Nanobody replacements against a bacterial anti-sigma-factor antagonist

The target is a bacterial anti-sigma-factor antagonist, and the binder is a nanobody (VHH). The site is a largely hydrophobic surface formed by helices, bordered by loops and several charged residues.

Target sequence: MECTVTHAGSNVHFTVTGKIDEQGAEELKARFLSLDRSAITDAIFDFSDVPHIGSAGIGKLLLFYKELAVSGGVIRIENVSPALYDLFAVLRLDSIFSISKG

Starting nanobody: EVQLVESGGGLVQPGGSLRLSCAASGGTDATDDVGWFRQAPGKEREFVAAIFADYGYIAYADSVKGRFTISADNSKNTAYLQMNSLKPEDTAVYYCAKFGSSGDFDWGQGTLVTVSS

Here is the predicted structure of the unmutated complex.
């Protein structure tokens, strides 16, 4: 899994490429924890090149959600494949993340 | 591959209670990321509840909120669904599901719950 992080003010964009398995989830966590989370209003994850996400990846997104919520920040997940969108909807994760299809 | 075995189903009167168990074996990850689904005769399988215990996430279908409680016991590799105030419309085969590392669900065999006087 590869992840490129770019900043636009208080918006932080995570361009993610590849499957978010157990190793990918730890890599994503490391990138997130390297940031000043109190300065983030929007963490935007671009999933256009993410074919799969496992339970560890979802768990890390939940961790990021709790971290950002302390300071009022939100998580957006964009360009999600139809399959991943349905997965998030089944698990009711669209109630806590802003999720859009690609 | 994880194997899931549901238990605790049975016949219960309206207003009664049951506790379903989902024992997990196999796999290399924590087993407390579990969902419960149900399928009534002639209907599609529907979501009931999900837990990601290490992350404090719990979700319920609107039809069961306040009546059902999902929990997990990592020391026993077991998830539970406590069902209170049962109604005839809760009659279904209940399945537990583990969300796997590759994005697929692993399903149990199901346990029948019948709510009838």
């Amino acid at each position: 899994m590869e992840c490129t992080v770019t900043h636009a003010g208080s918006n932080v964009h995570f361009t993610v490429t590849g499957k978010i398995d157990e190793q990918g989830a730890e890599e994503l966590k490391a990138r997130f924890l390297s940031l000043d989370r109190s300065a983030i209003t929007d963490a935007i994850f671009d999933f256009s090149d993410v074919p799969h996400i496992g339970s560890a990846g979802i768990g890390k997104l939940l961790l990021f959600y709790k971290e950002l919520a302390v300071s009022g920040g939100v998580i957006r997940i964009e360009n999600v494949s139809p399959a991943l969108y349905d997965l998030f909807a089944v698990l009711r994760l669209d109630s806590i993340f802003s999720i859009s299809k690609g | 591959e994880v194997q899931l075995v549901e238990s605790g189903g049975g016949l219960v009167q309206p207003g009664g209670s049951l506790r379903l168990s989902c024992a997990a074996s196999g796999g290399t990850d924590a087993t407390d990321d579990v969902g419960w689904f149900r399928q009534a005769p002639g209907k599609e399988r529907e979501f009931v509840a999900a837990i990601f215990a290490d992350y404090g996430y719990i979700a319920y279908a609107d039809s069961v909120k306040g009546r059902f409680t999902i929990s997990a016991d990592n020391s026993k590799n077991t998830a539970y669904l406590q069902m209170n105030s049962l109604k005839p419309e809760d009659t279904a085969v209940y399945y537990c599901a583990k969300f796997g590392s590759s994005g697929d669900f692993d399903w149990g065999q199901g346990t029948l719950v019948t709510v009838s006087s």

Residues are numbered sequentially along each chain, not by an antibody scheme. All structures and outcomes here come from a structural model: they are plausible predictions that no experiment has checked. Each variant is made from, and compared with, the best design so far, initially the starting nanobody.

Q: Binder A59 in CDR2 rests against target R92, and G103 in CDR3 grazes target I53, G54 and L87. What do A59Y and G103F do?

A: The pair is predicted to diminish binding greatly. The model finds no reliable placement for the variant, so its contacts are unknown. Both replacements put a ring where there was little or no side chain, which may crowd the interface.

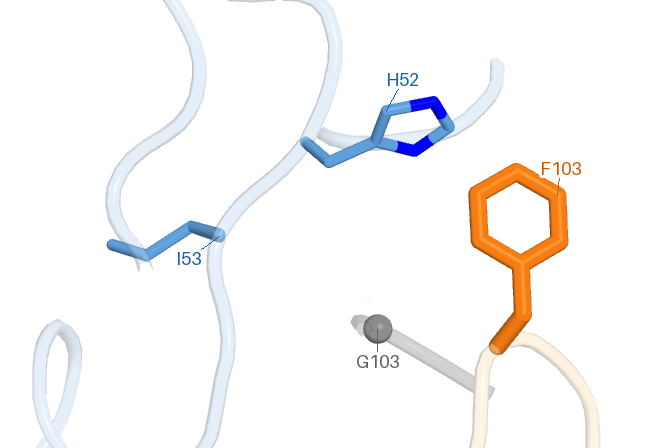
G103F is overlaid on the earlier pose near target H52 and I53, with the old side chain gray, the new one orange and target residues blue. Throughout, dashed lines are the polar contacts of just the one model drawn; only those that persist from model to model count as bonds in the text.

Q: Binder D33 in CDR1 lies against target S55. Y55 in CDR2 covers target G59 and L62 and hydrogen-bonds to K60. G56 skims target K66, and S101 in CDR3 skims D21, G54 and S55. How do D33S, Y55S, G56P and S101G fare?

A: By the score, this variant is far inferior, and its pose is uncertain. Serine cannot cover the helix as tyrosine does, and proline restricts the backbone far more than glycine. Either could contribute.

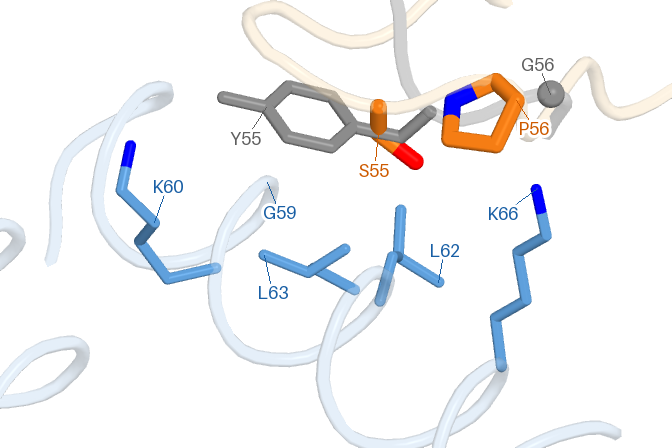
Y55S and G56P are shown with target G59, K60, L62, L63 and K66.

Q: Next come D29G, Y57S, F99H and S101D. Binder D29 in CDR1 sits near the like charge of target E22. Y57 in CDR2 contacts target L62, L93 and I96 and hydrogen-bonds to the backbone of L91 and R92. F99 in CDR3 lies on target G54, S55, I58 and L87, while S101 makes only glancing contact. What happens?

A: The variant is much less likely to bind, by the model, which cannot place it with confidence. Shrinking Y57 and making position 99 more polar plausibly removes hydrophobic packing, though the individual effects cannot be separated.

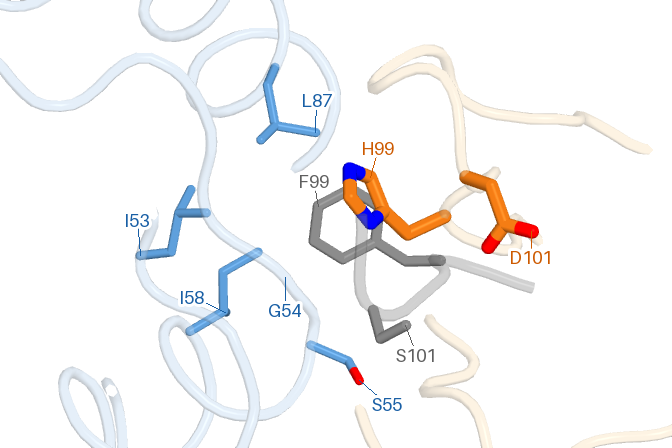
F99H and S101D appear with target I53, G54, S55, I58 and L87.

Q: Binder Y55 and Y57 both lean on target L62. In CDR3, S102 brushes target H52, and F105 sits on L87, V90 and L91. What follows from Y55K, Y57Q, S102N and F105M?

A: Predicted binding diminishes sharply, and no dependable pose emerges. Flexible chains replace the aromatic rings and probably cover the hydrophobic surface less well. The lysine also brings positive charge toward target K60 and K66.

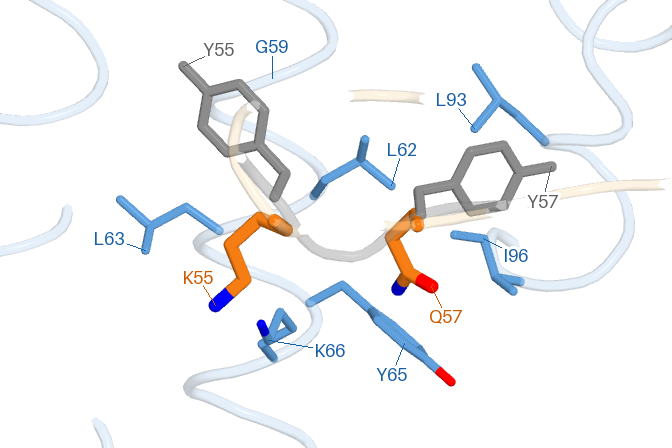
Y57Q and Y55K are overlaid on the earlier pose beside target G59, L62, L63, K66, L93 and I96.

Q: What about Y55N with S102H, exchanging the binder's ring over target G59 and L62 and its serine beside target H52?

A: This variant is far inferior by the score, with no trustworthy pose. Asparagine can hydrogen-bond but lacks tyrosine's reach and broad face. That is a likely cause, although the histidine may share the blame.

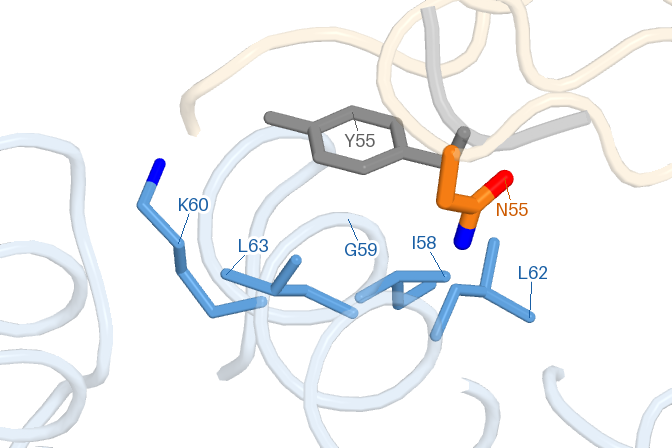
Y55N is overlaid on the earlier pose among target I58, G59, K60, L62 and L63.

Q: Binder F99 contacts target G54, S55, I58 and L87, and S102 only just reaches target H52. What is the effect of F99L and S102Y?

A: They are predicted to boost binding greatly, and the variant becomes the best design so far. L99 gives up target I58 but keeps the other contacts and forms a backbone hydrogen bond to S55. Y102 lies against target K19 and H52, with a backbone hydrogen bond to H52.

Elsewhere, binder framework residue F47 gains contact with target V90, Y55 with L63, and Y57 hydrogen-bonds to the backbone of L93. A smaller residue that is still hydrophobic at 99 may let the whole nanobody settle better, but neither replacement is tested alone.

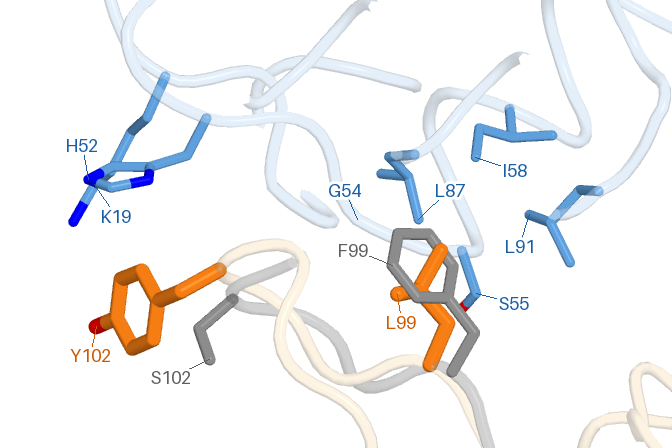
F99L and S102Y are shown with target K19, H52, G54, S55, I58 and L87.

Q: Binder G100 now skims target G54 and S55, and S101 hydrogen-bonds to target E22. A30 in CDR1 and D104 in CDR3 have no lasting target contact. How do A30S, G100N, S101D and D104K fare?

A: By the model, the variant is more likely to bind, so all of these are carried forward. D101 lies against target D21 and E22 and hydrogen-bonds to the backbone of E22, despite their like charges. N100 remains a glancing contact, while S30 and K104 make no steady ones. Binder Y102 loses its packing on target H52, and G103 a backbone hydrogen bond with I53. These mixed changes do not clearly explain the gain.

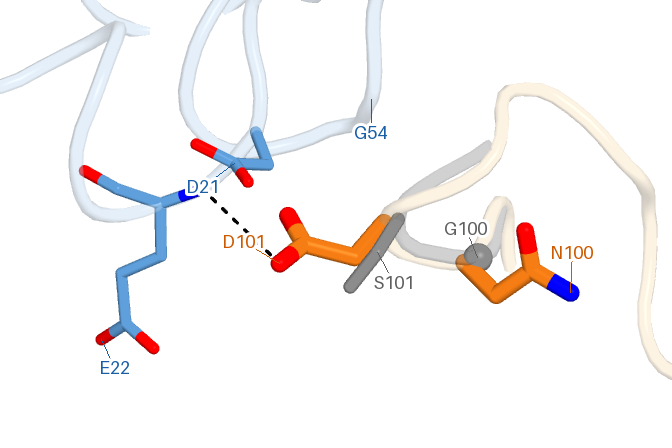
S101D and G100N appear with target D21, E22 and G54.

Q: Binder G103 grazes target I53, G54 and L87, while F105 rests on L87 and L91. What do G103W and F105L bring?

A: The result is far inferior by the score. W103 reaches target H52 and I53, but L105 merely brushes V90. Binder F47 loses target V90 and L91, and A59 loses R92. The bulky tryptophan may push the binder off this hydrophobic patch, or leucine may be too small to cover it.

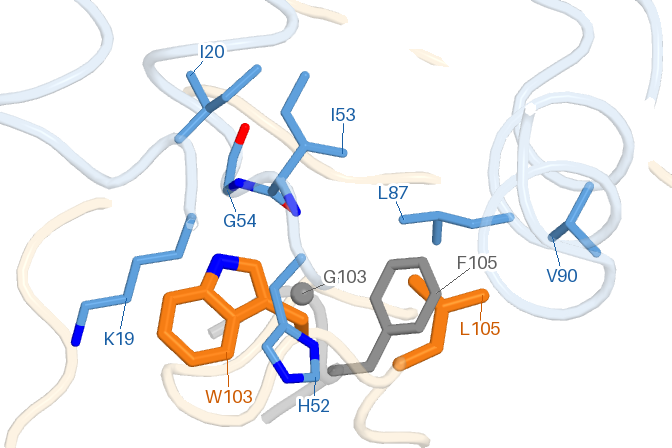
G103W and F105L are shown with target H52, I53, G54, L87 and V90.

Q: Binder L99 contacts target G54, S55 and L87, with a backbone hydrogen bond to S55, and Y102 lightly touches target H52. What happens with L99N and Y102P?

A: Binding is predicted to diminish a great deal. N99 stays on target G54 and hydrogen-bonds to the backbone of I53 and S55, but leaves L87. P102 contacts target K19 and makes backbone hydrogen bonds with I53 and G54. Binder F47 loses target L91. The added hydrogen bonds apparently do not repay the lost hydrophobic contact, and proline may also constrain the loop.

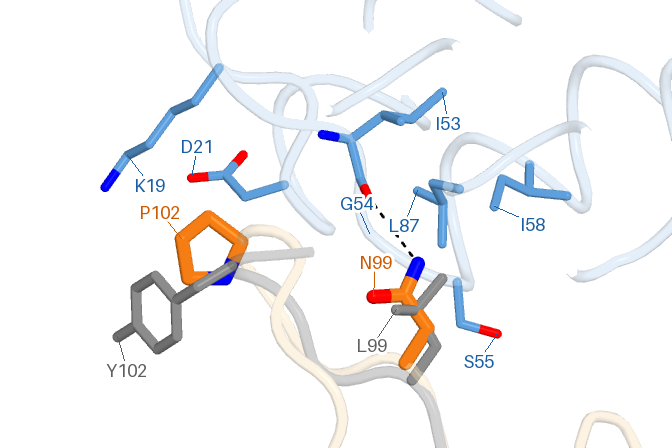
L99N and Y102P appear with target K19, I53, G54, S55 and L87.

Q: Binder Y55 spans target G59, L62 and L63, and Y102 sits at the edge of target H52. How does the design respond to Y55D and Y102H?

A: It becomes much less likely to bind, by the model, and has no settled pose. Although target K60 and K66 are nearby, a short, charged aspartate is probably a poor cover for the leucines. The histidine's part is unknown.

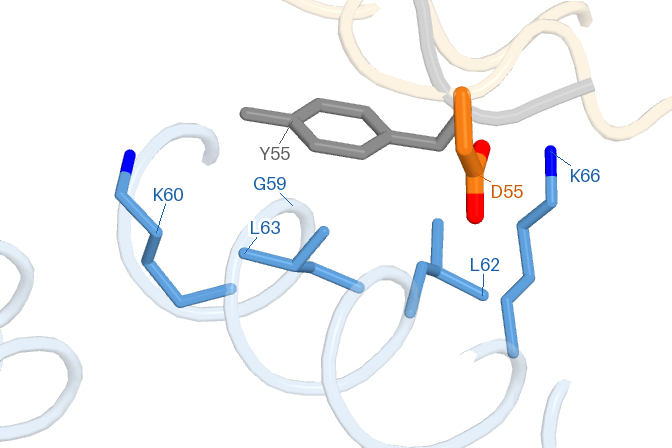
Y55D is overlaid on the earlier pose with target G59, K60, L62, L63 and K66.

Q: Binder D33 hydrogen-bonds to target S55, Y102 grazes target H52, and D29 and K104 have no persistent target contact. What comes of D29A, D33G, Y102S and K104V?

A: This variant is superior by the score and becomes the best design so far. The restored S102 skims target H52, I53 and G54, while A29, G33 and V104 make no steady contact. Binder N100 gains a backbone hydrogen bond with target S55, though F47 loses L91 and L99 loses G54. Removing aspartates may ease repulsion from the acidic D21 and E22 of the target, but that is a guess. Evidently the design can do without tyrosine at 102.

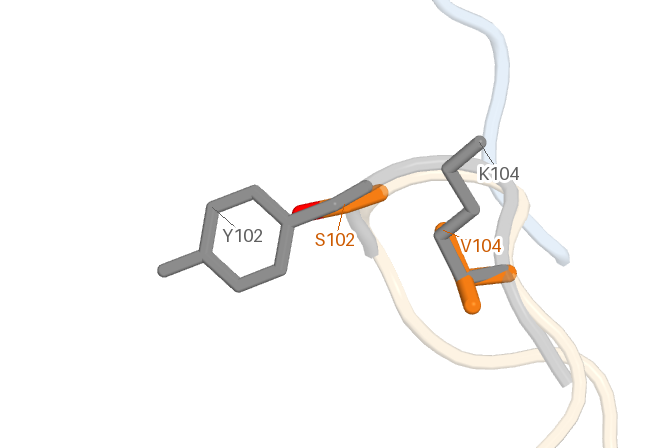
Y102S and K104V are shown, with no target residue close enough to be drawn.

Q: Binder Y55 and Y57 flank target L62, L99 contacts target S55 and L87, and D101 lies against target D21 and E22. What do Y55R, Y57S, L99G and D101S do?

A: A large drop in binding is predicted, and the model cannot dock the variant reliably. Losing both rings and the leucine likely strips away too much packing for any relief of charge repulsion at 101 to offset.

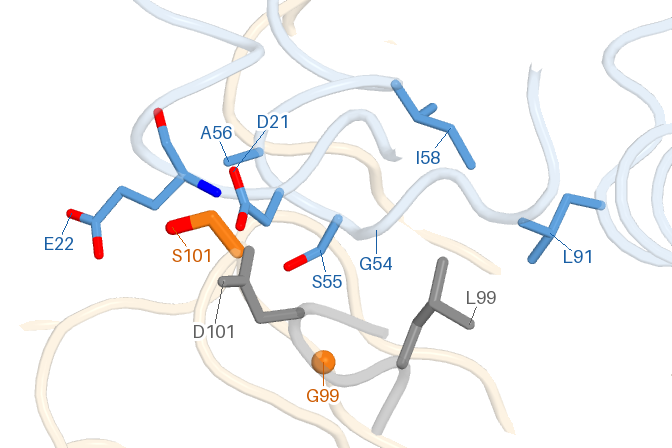
D101S and L99G are overlaid on the earlier pose with target D21, E22, G54, S55 and I58.

Q: Binder Y57 contacts target L62, L93 and I96 and hydrogen-bonds to the backbone of L91 and R92. N100 shares a backbone hydrogen bond with target S55. How do Y57R and N100V fare?

A: The score rates the variant far inferior, and its placement is unclear. Arginine would put positive charge among hydrophobic residues and close to target R92. Valine can still make backbone hydrogen bonds, but its branching might alter the loop.

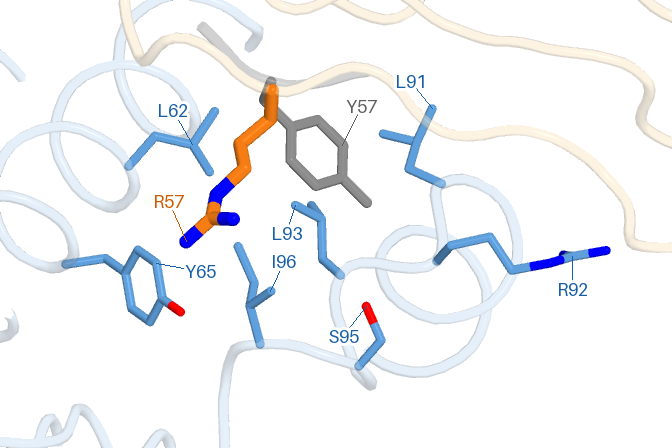
Y57R is overlaid on the earlier pose near target L62, L91, R92, L93 and I96.

Q: Binder T31 and V34 in CDR1, A53 in CDR2 and V104 in CDR3 have no sustained target contact. What results from T31V, V34I, A53P and V104T?

A: Predicted binding is essentially unchanged, and the best design so far stays. The new residues make no steady contact either, which probably explains the tolerance. Binder D101 is no longer close to the charge of target E22, without evident benefit.

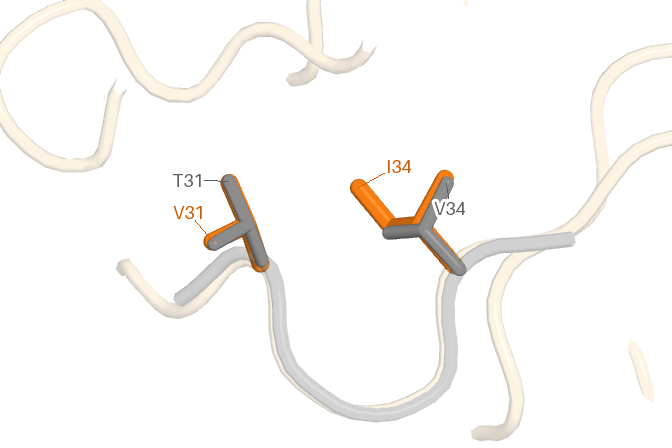
T31V and V34I are shown, with no target residue near enough to be drawn.

Q: Binder F52 in CDR2 sits on target S55, I58, L62 and L91. Y55 and Y57 pack and hydrogen-bond on either side of target L62, and S102 skims H52, I53 and G54. What about F52L, Y55S, Y57W and S102G?

A: By the model, binding is much less likely. L52 retains only target I58. S55 of the binder keeps L62 and makes a backbone hydrogen bond to K66, and G102 makes one to H52. W57 keeps tyrosine's packing, adds target R92 and hydrogen-bonds only to the backbone of L91. Binder N100 loses its bond with target S55, and F105 loses L91. One larger ring seemingly cannot make up for the rings lost at 52 and 55.

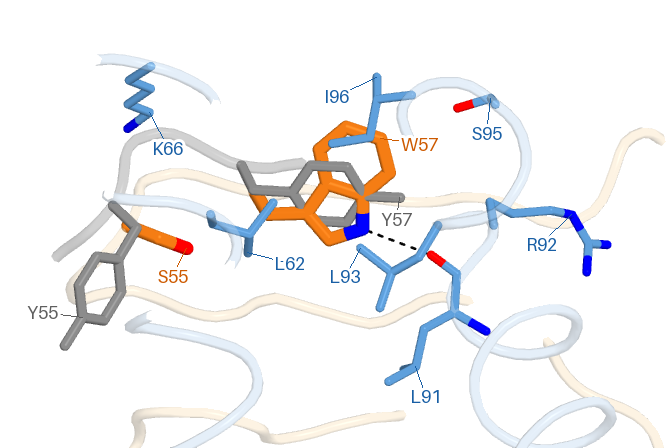
Y57W and Y55S appear with target L62, K66, L91, R92, L93 and I96.

Q: Binder D32 in CDR1 brushes target S55. F52, Y55 and Y57 all contact target L62, with Y55 hydrogen-bonded to K60 and Y57 to the backbone of L91 and R92. What do D32G, F52Y, Y55F and Y57M do?

A: They are predicted to diminish binding greatly. G32 still brushes target S55. Y52 contacts L62 and L93 and hydrogen-bonds to the backbone of L91, but leaves S55 and I58. F55 keeps its packing and adds K66, M57 contacts L62, Y65 and I96, and neither retains tyrosine's hydrogen bonds.

Around them, binder T31 bonds to the backbone of target S55, L99 trades S55 for I58, F105 takes over V90 from F47, and D101 moves away from the charge of D21. Hydrophobic contact alone appears insufficient, and the placement of the hydroxyls probably matters too.

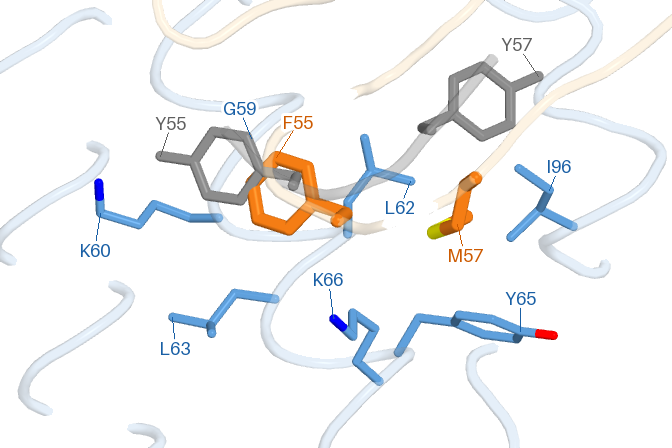
Y57M and Y55F are shown with target G59, K60, L62, L63, Y65, K66 and I96.

The best design overall differs from the start by D29A, A30S, D33G, F99L, G100N, S101D and D104V. It is far superior to the start by the score, and the model is confident of its interface.

Final nanobody: EVQLVESGGGLVQPGGSLRLSCAASGGTASTDGVGWFRQAPGKEREFVAAIFADYGYIAYADSVKGRFTISADNSKNTAYLQMNSLKPEDTAVYYCAKLNDSGVFDWGQGTLVTVSS

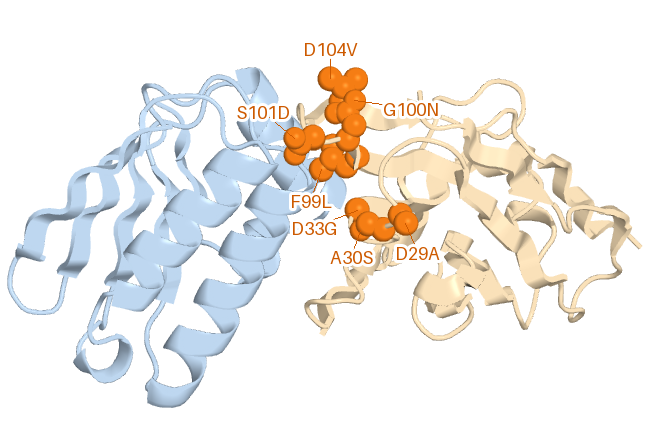
The whole final complex shows the target in pale blue and the binder in pale orange, with side chains that differ from the start as orange spheres.

For this target, the predictions favor an aromatic CDR2. Binder F52 covers target S55, I58, L62 and L91. Y55 lies over G59, L62 and L63 and bonds to K60, while Y57 joins packing on L62, L93 and I96 with bonds to the backbone of L91 and R92. Binder F37, F47, A59 and F105 cover the neighboring patch of target L87, V90, L91 and R92.

In CDR3, the model favors a medium-sized hydrophobic leucine at 99 against target L87, and backbone hydrogen bonds from 99 and 100 to target S55. It accepts D101 beside the target's acidic residues and a small serine at 102. Positions without steady contact tolerate more change.

The predictions argue against replacing either CDR2 tyrosine, removing the rings at 52 or 105, making 99 polar or glycine, and adding bulk at 59 or 103. Every variant combines several replacements, so these preferences are inferred from patterns rather than isolated effects.